# Designing a nanobody against a putative Bacteroidota endonuclease

The target is a putative endonuclease from Bacteroidota, and the sequence used here may represent just one domain of it. The binder is a nanobody (VHH).

Target sequence: MACYFYILRSARLDKFYVGHTCEDLEERIRKHLSNHSGFTAKSKDWELVYHEEFSDKGAAYFRERTVKAWKSKKKINDLINSIG

Starting nanobody: QVQLVESGGGLVQAGGSLRLSCAASGFTVSTSNLGWYRQAPGKQRELVAAIFSGGIIGYADFVKGRFTISRGNAKNTVYLQMNSLSVEDTAVYYCATLQEYPSGGGAKVYWGQGTQVTVSS

Folding the sequences together gives this model.
């Protein structure tokens, strides 16, 4: 089963959203864009800017929690650009 | 070689306490991301508690102040103190570490074999 750690960016809000899912990534992002509550409901321009695949939901979730614990836009930008 | 070995599981009555240990080798606990997860039969593995390399600690909502994660740096060991246990806490408990690739752009999670915790009423 493919699971994902992913990062969304809203240019309008200049913010990141960090999440995980074992759903199809496009479908998960569509749900964020149709969401009327929670963090991602604040804007409609969220775009996928980074992802990593894991074979286990627990691993994808652990990655999400690690990145959230940075509490740093700079480190998130560094991660997004580390492959480039 | 990264290895994680859990111990301290067993049978305990509801309301009781257990302390789980996770002995680590192949890396240094004090500078690493470590967590405790659990998996009950028929359920997905879920986060219980994590301690991150920067010292930030996180707990799942269901912990409700009952569990404490800590490091024993001299013993290269991570602990989970579990108090006020209920039957819903019955699961296999896993220790895990997340290791970021040196080249950047990814990470790998290593899992222990797990230790069974059974809470009887």
């Amino acid at each position: 089963m493919a699971c994902y750690f992913y990062i969304l960016r809203s240019a309008r809000l200049d913010k990141f959203y960090v999440g995980h899912t074992c759903e199809d990534l496009e479908e998960r992002i569509r749900k964020h864009l149709s969401n009327h509550s929670g963090f991602t409901a604040k804007s409609k321009d969220w775009e996928l800017v980074y992802h990593e695949e894991f074979s286990d939901k627990g691993a994808a979730y652990f990655r999400e929690r690690t990145v959230k614990a940075w509490k740093s836009k700079k480190k998130i930008n560094d991660l997004i650009n580390s492959i480039g | 070689q990264v290895q994680l070995v859990e111990s301290g599981g067993g049978l305990v009555q509801a309301g009781g306490s257990l302390r789980l240990s996770c002995a680590a080798s192949g890396f240094t606990v004090s500078t690493s991301n470590l967590g405790w997860y659990r998996q009950a039969p028929g359920k997905q593995r879920e986060l219980v508690a994590a301690i991150f390399s920067g010292g930030i600690i996180g707990y799942a909502d269901f912990v409700k102040g009952r569990f404490t994660i800590s490091r024993g740096n001299a013993k290269n060991t991570v602990y989970l103190q579990m108090n006020s246990l209920s039957v819903e806490d019955t699961a296999v408990y896993y220790c895990a570490t997340l290791q970021e690739y040196p080249s950047g752009g990814g990470a790998k999670v290593y899992w222990g074999q797990g230790t069974q915790v059974t809470v009887s009423s």

The site is largely helical. It combines the target's aromatic Tyr61 and Phe62, its small Gly58, Ala59, Thr66 and Ala69, and its positively charged Arg63 and Arg65. The starting nanobody covers this surface with all three CDR loops and with framework residues Tyr37 and Leu47. Numbering runs sequentially along each chain and follows no antibody scheme.

All structures and binding changes are computed, not measured, with variants compared by how a structure prediction model scores their interfaces. Each candidate is one edit away from the parent, the best design up to that point.

## 1. p.Leu34Glu

With p.Leu34Glu in CDR1, the nanobody is predicted to bind more tightly. Leucine and glutamate both only graze target Phe62, so the contacts do not explain the gain. This candidate becomes the parent.

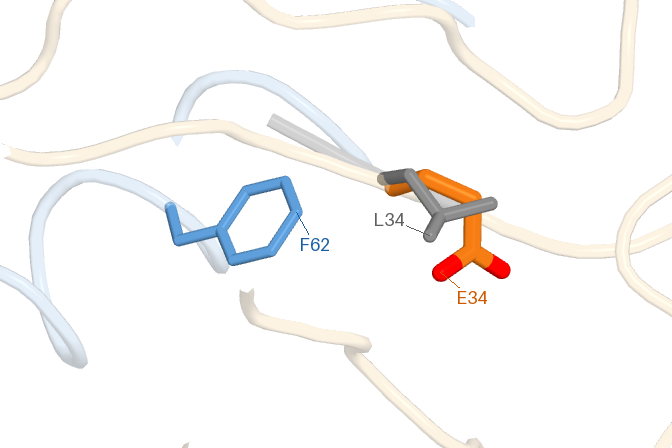
The edit p.Leu34Glu beside target Phe62, with the old side chain in gray, the new one in orange and the target in blue. Only one of the repeated predictions is pictured each time, with dashes for its possible hydrogen bonds; only those that persist from model to model count as bonds in the text.

## 2. p.Gly106Asn

The CDR3 edit p.Gly106Asn is predicted to diminish binding greatly and is dropped. The glycine lies lightly against target Tyr50, Glu52, Arg63 and Leu79, whereas the asparagine variant cannot be placed reliably. There may be no room for a side chain here.

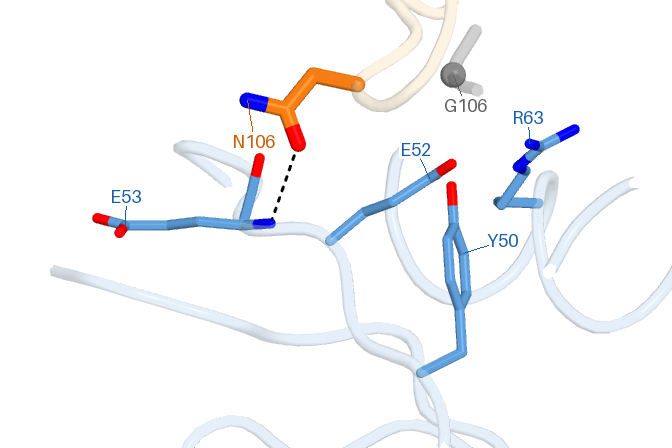
The edit p.Gly106Asn with target Tyr50, Glu52, Glu53 and Arg63.

## 3. p.Ala107Leu

The p.Ala107Leu candidate is inferior by the score, so alanine stays in CDR3. Its methyl group rests against target Arg63. Leucine may be too bulky for that fit, although its own contacts remain uncertain.

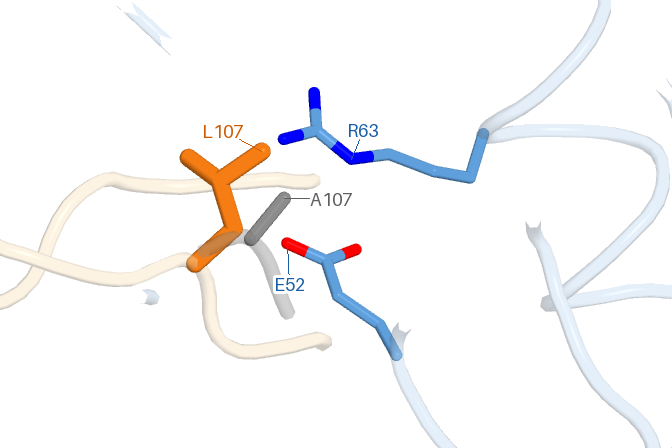
The edit p.Ala107Leu near target Glu52 and Arg63.

## 4. p.Asn33Asp

Carrying p.Asn33Asp in CDR1, the nanobody is predicted to bind more weakly, and the parent stands. Asparagine lies against target Phe62, while aspartate yields no dependable complex. The two are similar in shape, which suggests that a negative charge is unwelcome beside the ring.

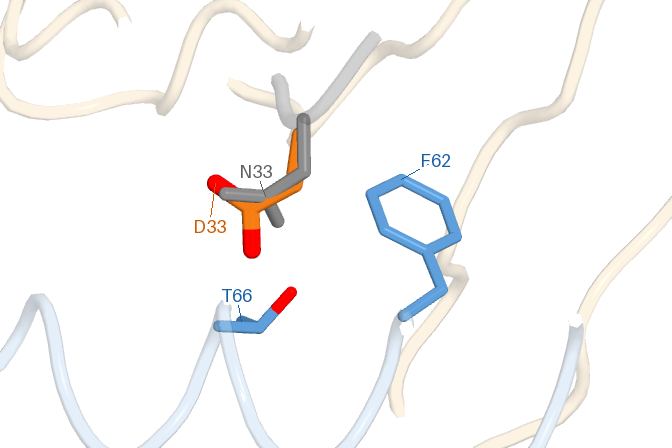
The edit p.Asn33Asp with target Phe62 and Thr66.

## 5. p.Leu98Asp

In CDR3, p.Leu98Asp is far inferior by the score and is rejected. Leucine nestles against target Phe62, Arg63 and Thr66, but the variant's position on the target is unresolved. Aspartate probably loses that nonpolar packing and adds a charge that is costly to bury.

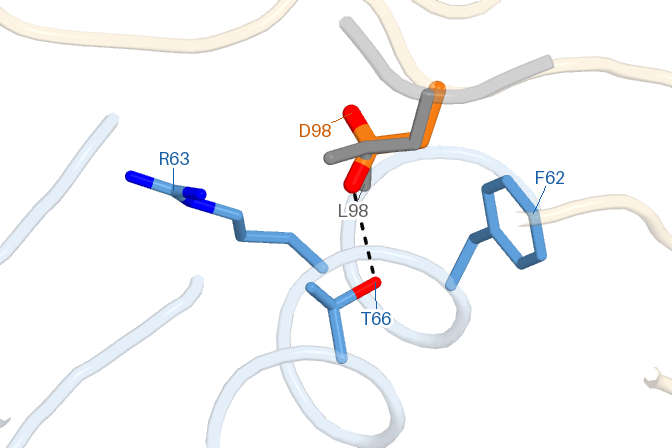
The edit p.Leu98Asp among target Phe62, Arg63 and Thr66.

## 6. p.Gly106Asp

With p.Gly106Asp, the candidate is predicted to bind much more weakly, so glycine remains. Its light contacts with target Tyr50, Glu52, Arg63 and Leu79 give way to an uncertain complex. Repulsion from Glu52 could contribute, but neutral asparagine also fares badly, pointing to limited space or a need for glycine's backbone freedom.

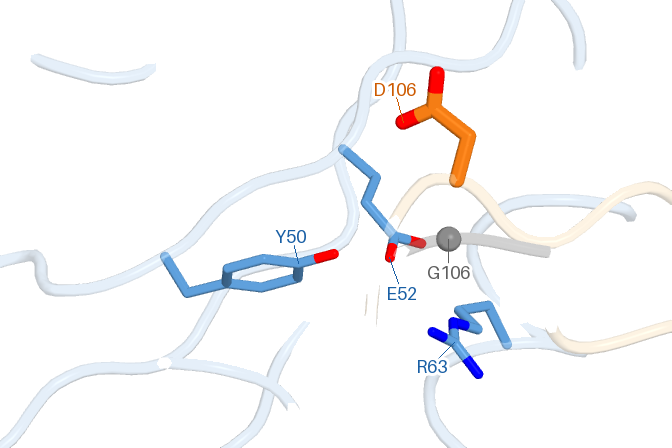
The p.Gly106Asp variant overlaid on the parent's pose, with target Tyr50, Glu52 and Arg63.

## 7. p.Gly105Asp

The neighbouring edit p.Gly105Asp is predicted to diminish binding and is not kept. In the parent, the glycine's backbone forms a hydrogen bond to target Ser82. Aspartate may disturb that arrangement, but the variant is modelled too uncertainly to tell.

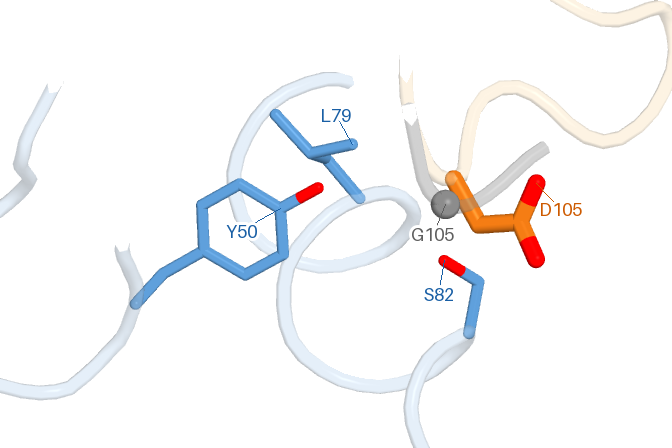
The edit p.Gly105Asp near target Tyr50, Leu79 and Ser82.

## 8. p.Gly105Pro

At the same position, p.Gly105Pro is superior by the score and is carried forward. The backbone hydrogen bond gives way to packing against target Tyr50 and Ser82. Proline's nonpolar ring may suit the tyrosine better than aspartate does, and it could also steady the loop.

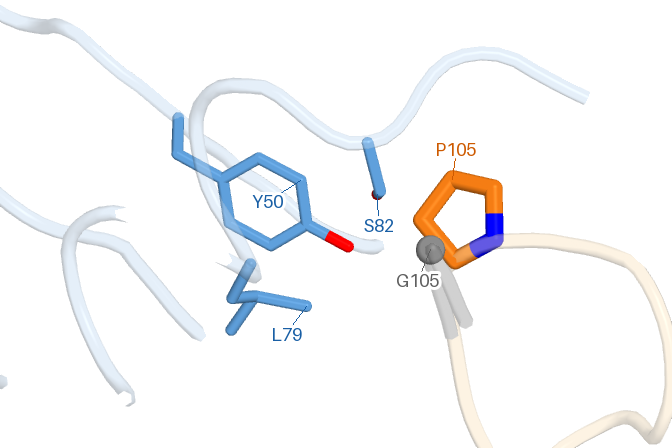
The edit p.Gly105Pro near target Tyr50, Leu79 and Ser82.

## 9. p.Glu34Trp

The p.Glu34Trp candidate is predicted to bind far more weakly, and glutamate stays. The parent has only a marginal contact with target Phe62 to lose here, yet the variant finds no convincing placement. The large indole may distort the nanobody around CDR1.

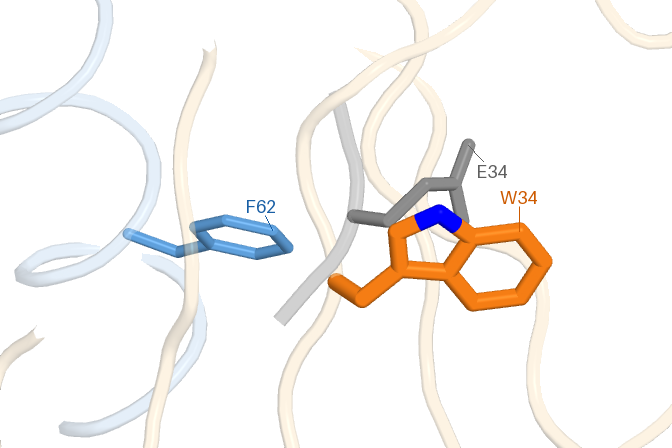
The edit p.Glu34Trp beside target Phe62.

## 10. p.Gly35Ala

In CDR1, p.Gly35Ala is predicted to boost binding and joins the parent. Glycine scarcely reaches target Phe62, whereas alanine sits against it. The added methyl group plausibly fills a small gap next to the ring.

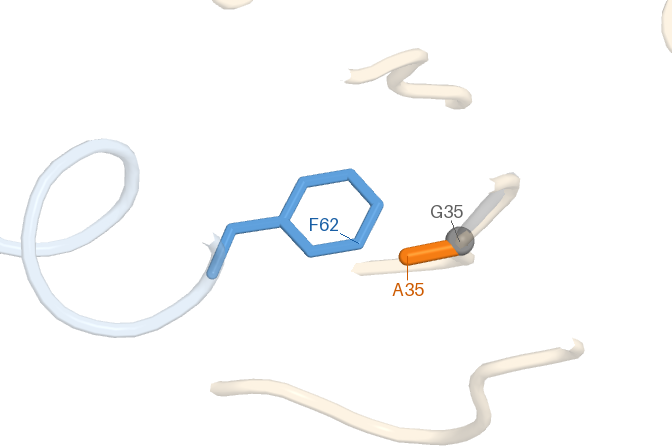
The edit p.Gly35Ala beside target Phe62.

## 11. p.Pro105Gly

The reversion p.Pro105Gly is about level by the score, so the parent keeps proline. That proline now leans on target Tyr50, Ser82 and Ile83, while glycine merely brushes Tyr50, Glu52, Leu79 and Ser82. The contacts do not explain the tie. Proline's earlier advantage may matter less once binder Ala35 is present.

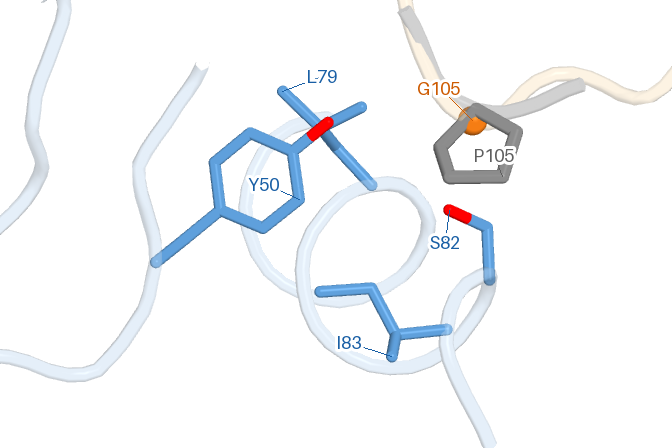
The edit p.Pro105Gly with target Tyr50, Leu79, Ser82 and Ile83.

## 12. p.Glu34Leu

The reversion p.Glu34Leu is inferior by the score, and glutamate is retained. Both residues again make only a glancing contact with target Phe62. The preference for glutamate thus holds in two backgrounds, perhaps through an indirect effect.

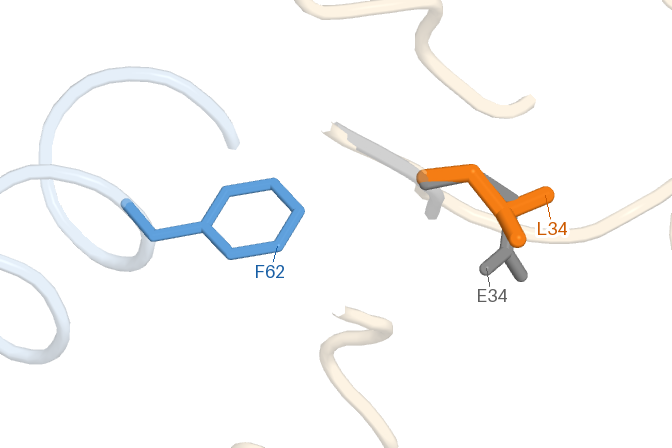
The edit p.Glu34Leu beside target Phe62.

## 13. p.Gly104Leu

The CDR3 edit p.Gly104Leu is predicted to diminish binding sharply and is discarded. The glycine has no consistent partner on the target, and the variant has no reliable placement, so contacts offer no explanation. The loop may need a backbone shape that glycine adopts more easily.

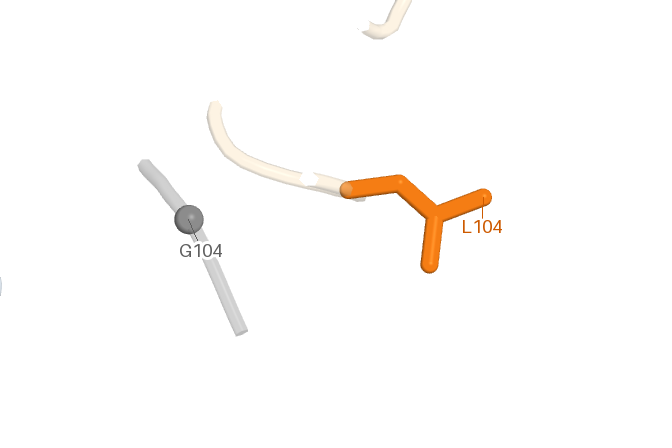
The p.Gly104Leu variant overlaid on the parent's pose, with no target residue near enough to draw.

## 14. p.Asn33His

By the score, p.Asn33His is far inferior, leaving the parent unchanged. Asparagine fits against target Phe62 and Thr66, while histidine leaves the complex in doubt. Together with the aspartate result, this suggests a need for a compact, neutral side chain.

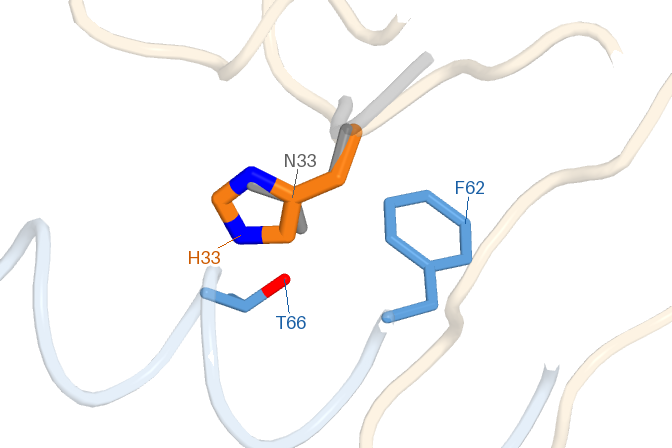
The edit p.Asn33His with target Phe62 and Thr66.

## 15. p.Val109Ile

With p.Val109Ile in CDR3, the nanobody is predicted to bind much more weakly, so valine stays. Valine meets target Ala59 and Phe62, but isoleucine's contacts cannot be assigned. So large a penalty for one extra carbon suggests a space that is already full.

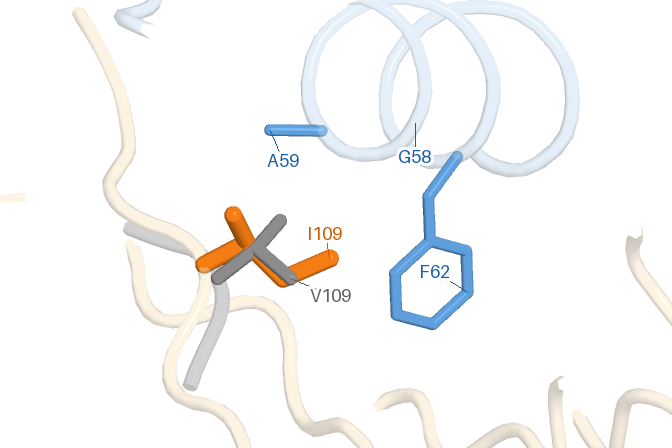
The edit p.Val109Ile near target Gly58, Ala59 and Phe62.

## 16. p.Ala35Trp

The edit p.Ala35Trp is predicted to diminish binding severely and is set aside. Alanine tucks against target Phe62, whereas tryptophan gives no trustworthy complex. A gap that accepts a methyl group probably cannot hold an indole.

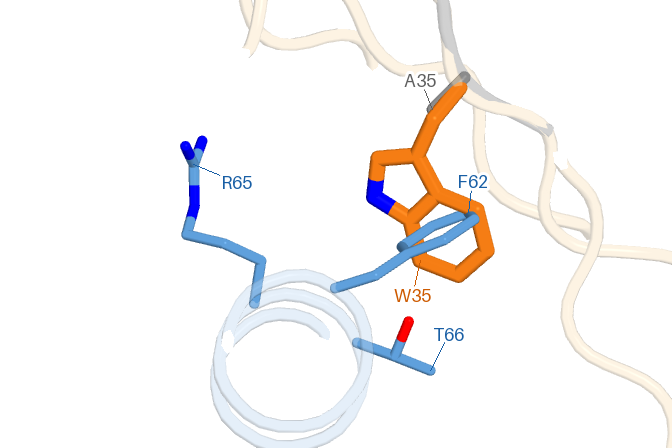
The p.Ala35Trp variant overlaid on the parent's pose, with target Phe62, Arg65 and Thr66.

## 17. p.Gly54Asn

With p.Gly54Asn in CDR2, the candidate is predicted to bind more tightly and becomes the parent. Glycine makes no lasting contact with the target, while asparagine forms a hydrogen bond to the backbone of target Ala69. This added polar link likely accounts for the gain.

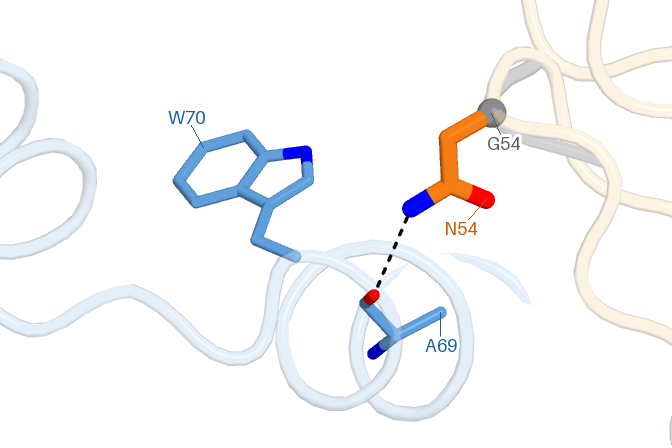
The edit p.Gly54Asn near target Ala69 and Trp70.

## What this target wants from a binder

The best design is p.Leu34Glu + p.Gly35Ala + p.Gly54Asn + p.Gly105Pro. It is predicted to bind far more tightly than the starting nanobody, and its interface is modelled with confidence.

Final nanobody: QVQLVESGGGLVQAGGSLRLSCAASGFTVSTSNEAWYRQAPGKQRELVAAIFSNGIIGYADFVKGRFTISRGNAKNTVYLQMNSLSVEDTAVYYCATLQEYPSGPGAKVYWGQGTQVTVSS

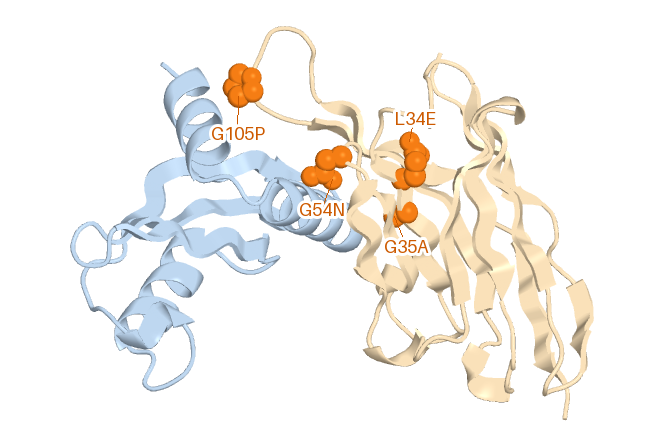
The whole final complex, with the target in pale blue, the binder in pale orange and side chains that differ from the start as orange spheres.

The predictions favor a close, uncharged fit around target Phe62, supplied by binder Asn33, Ala35, Tyr37, Ala96, Leu98 and Val109. Among the residues tried, they prefer a neutral amide at 33, a methyl group at 35, hydrophobic leucine at 98 and the smaller valine at 109. Next to this patch, target Arg63 meets the binder's small Ala107 and forms a salt bridge with its Glu100, a position no candidate tests.

Further out, the predictions favor a hydrogen-bonding side chain at binder position 54. They also favor glycine at 104 and at 106, whose backbone forms a hydrogen bond to target Glu52 in the final complex. Binder position 105 accepts proline or glycine, and 34 does best with glutamate, for reasons the contacts leave open.

The changes to avoid in the binder, by these predictions, are aspartate at 33, 98 or 105, side chains at 104 or 106, tryptophan at 34 or 35, and extra bulk at 33, 107 or 109.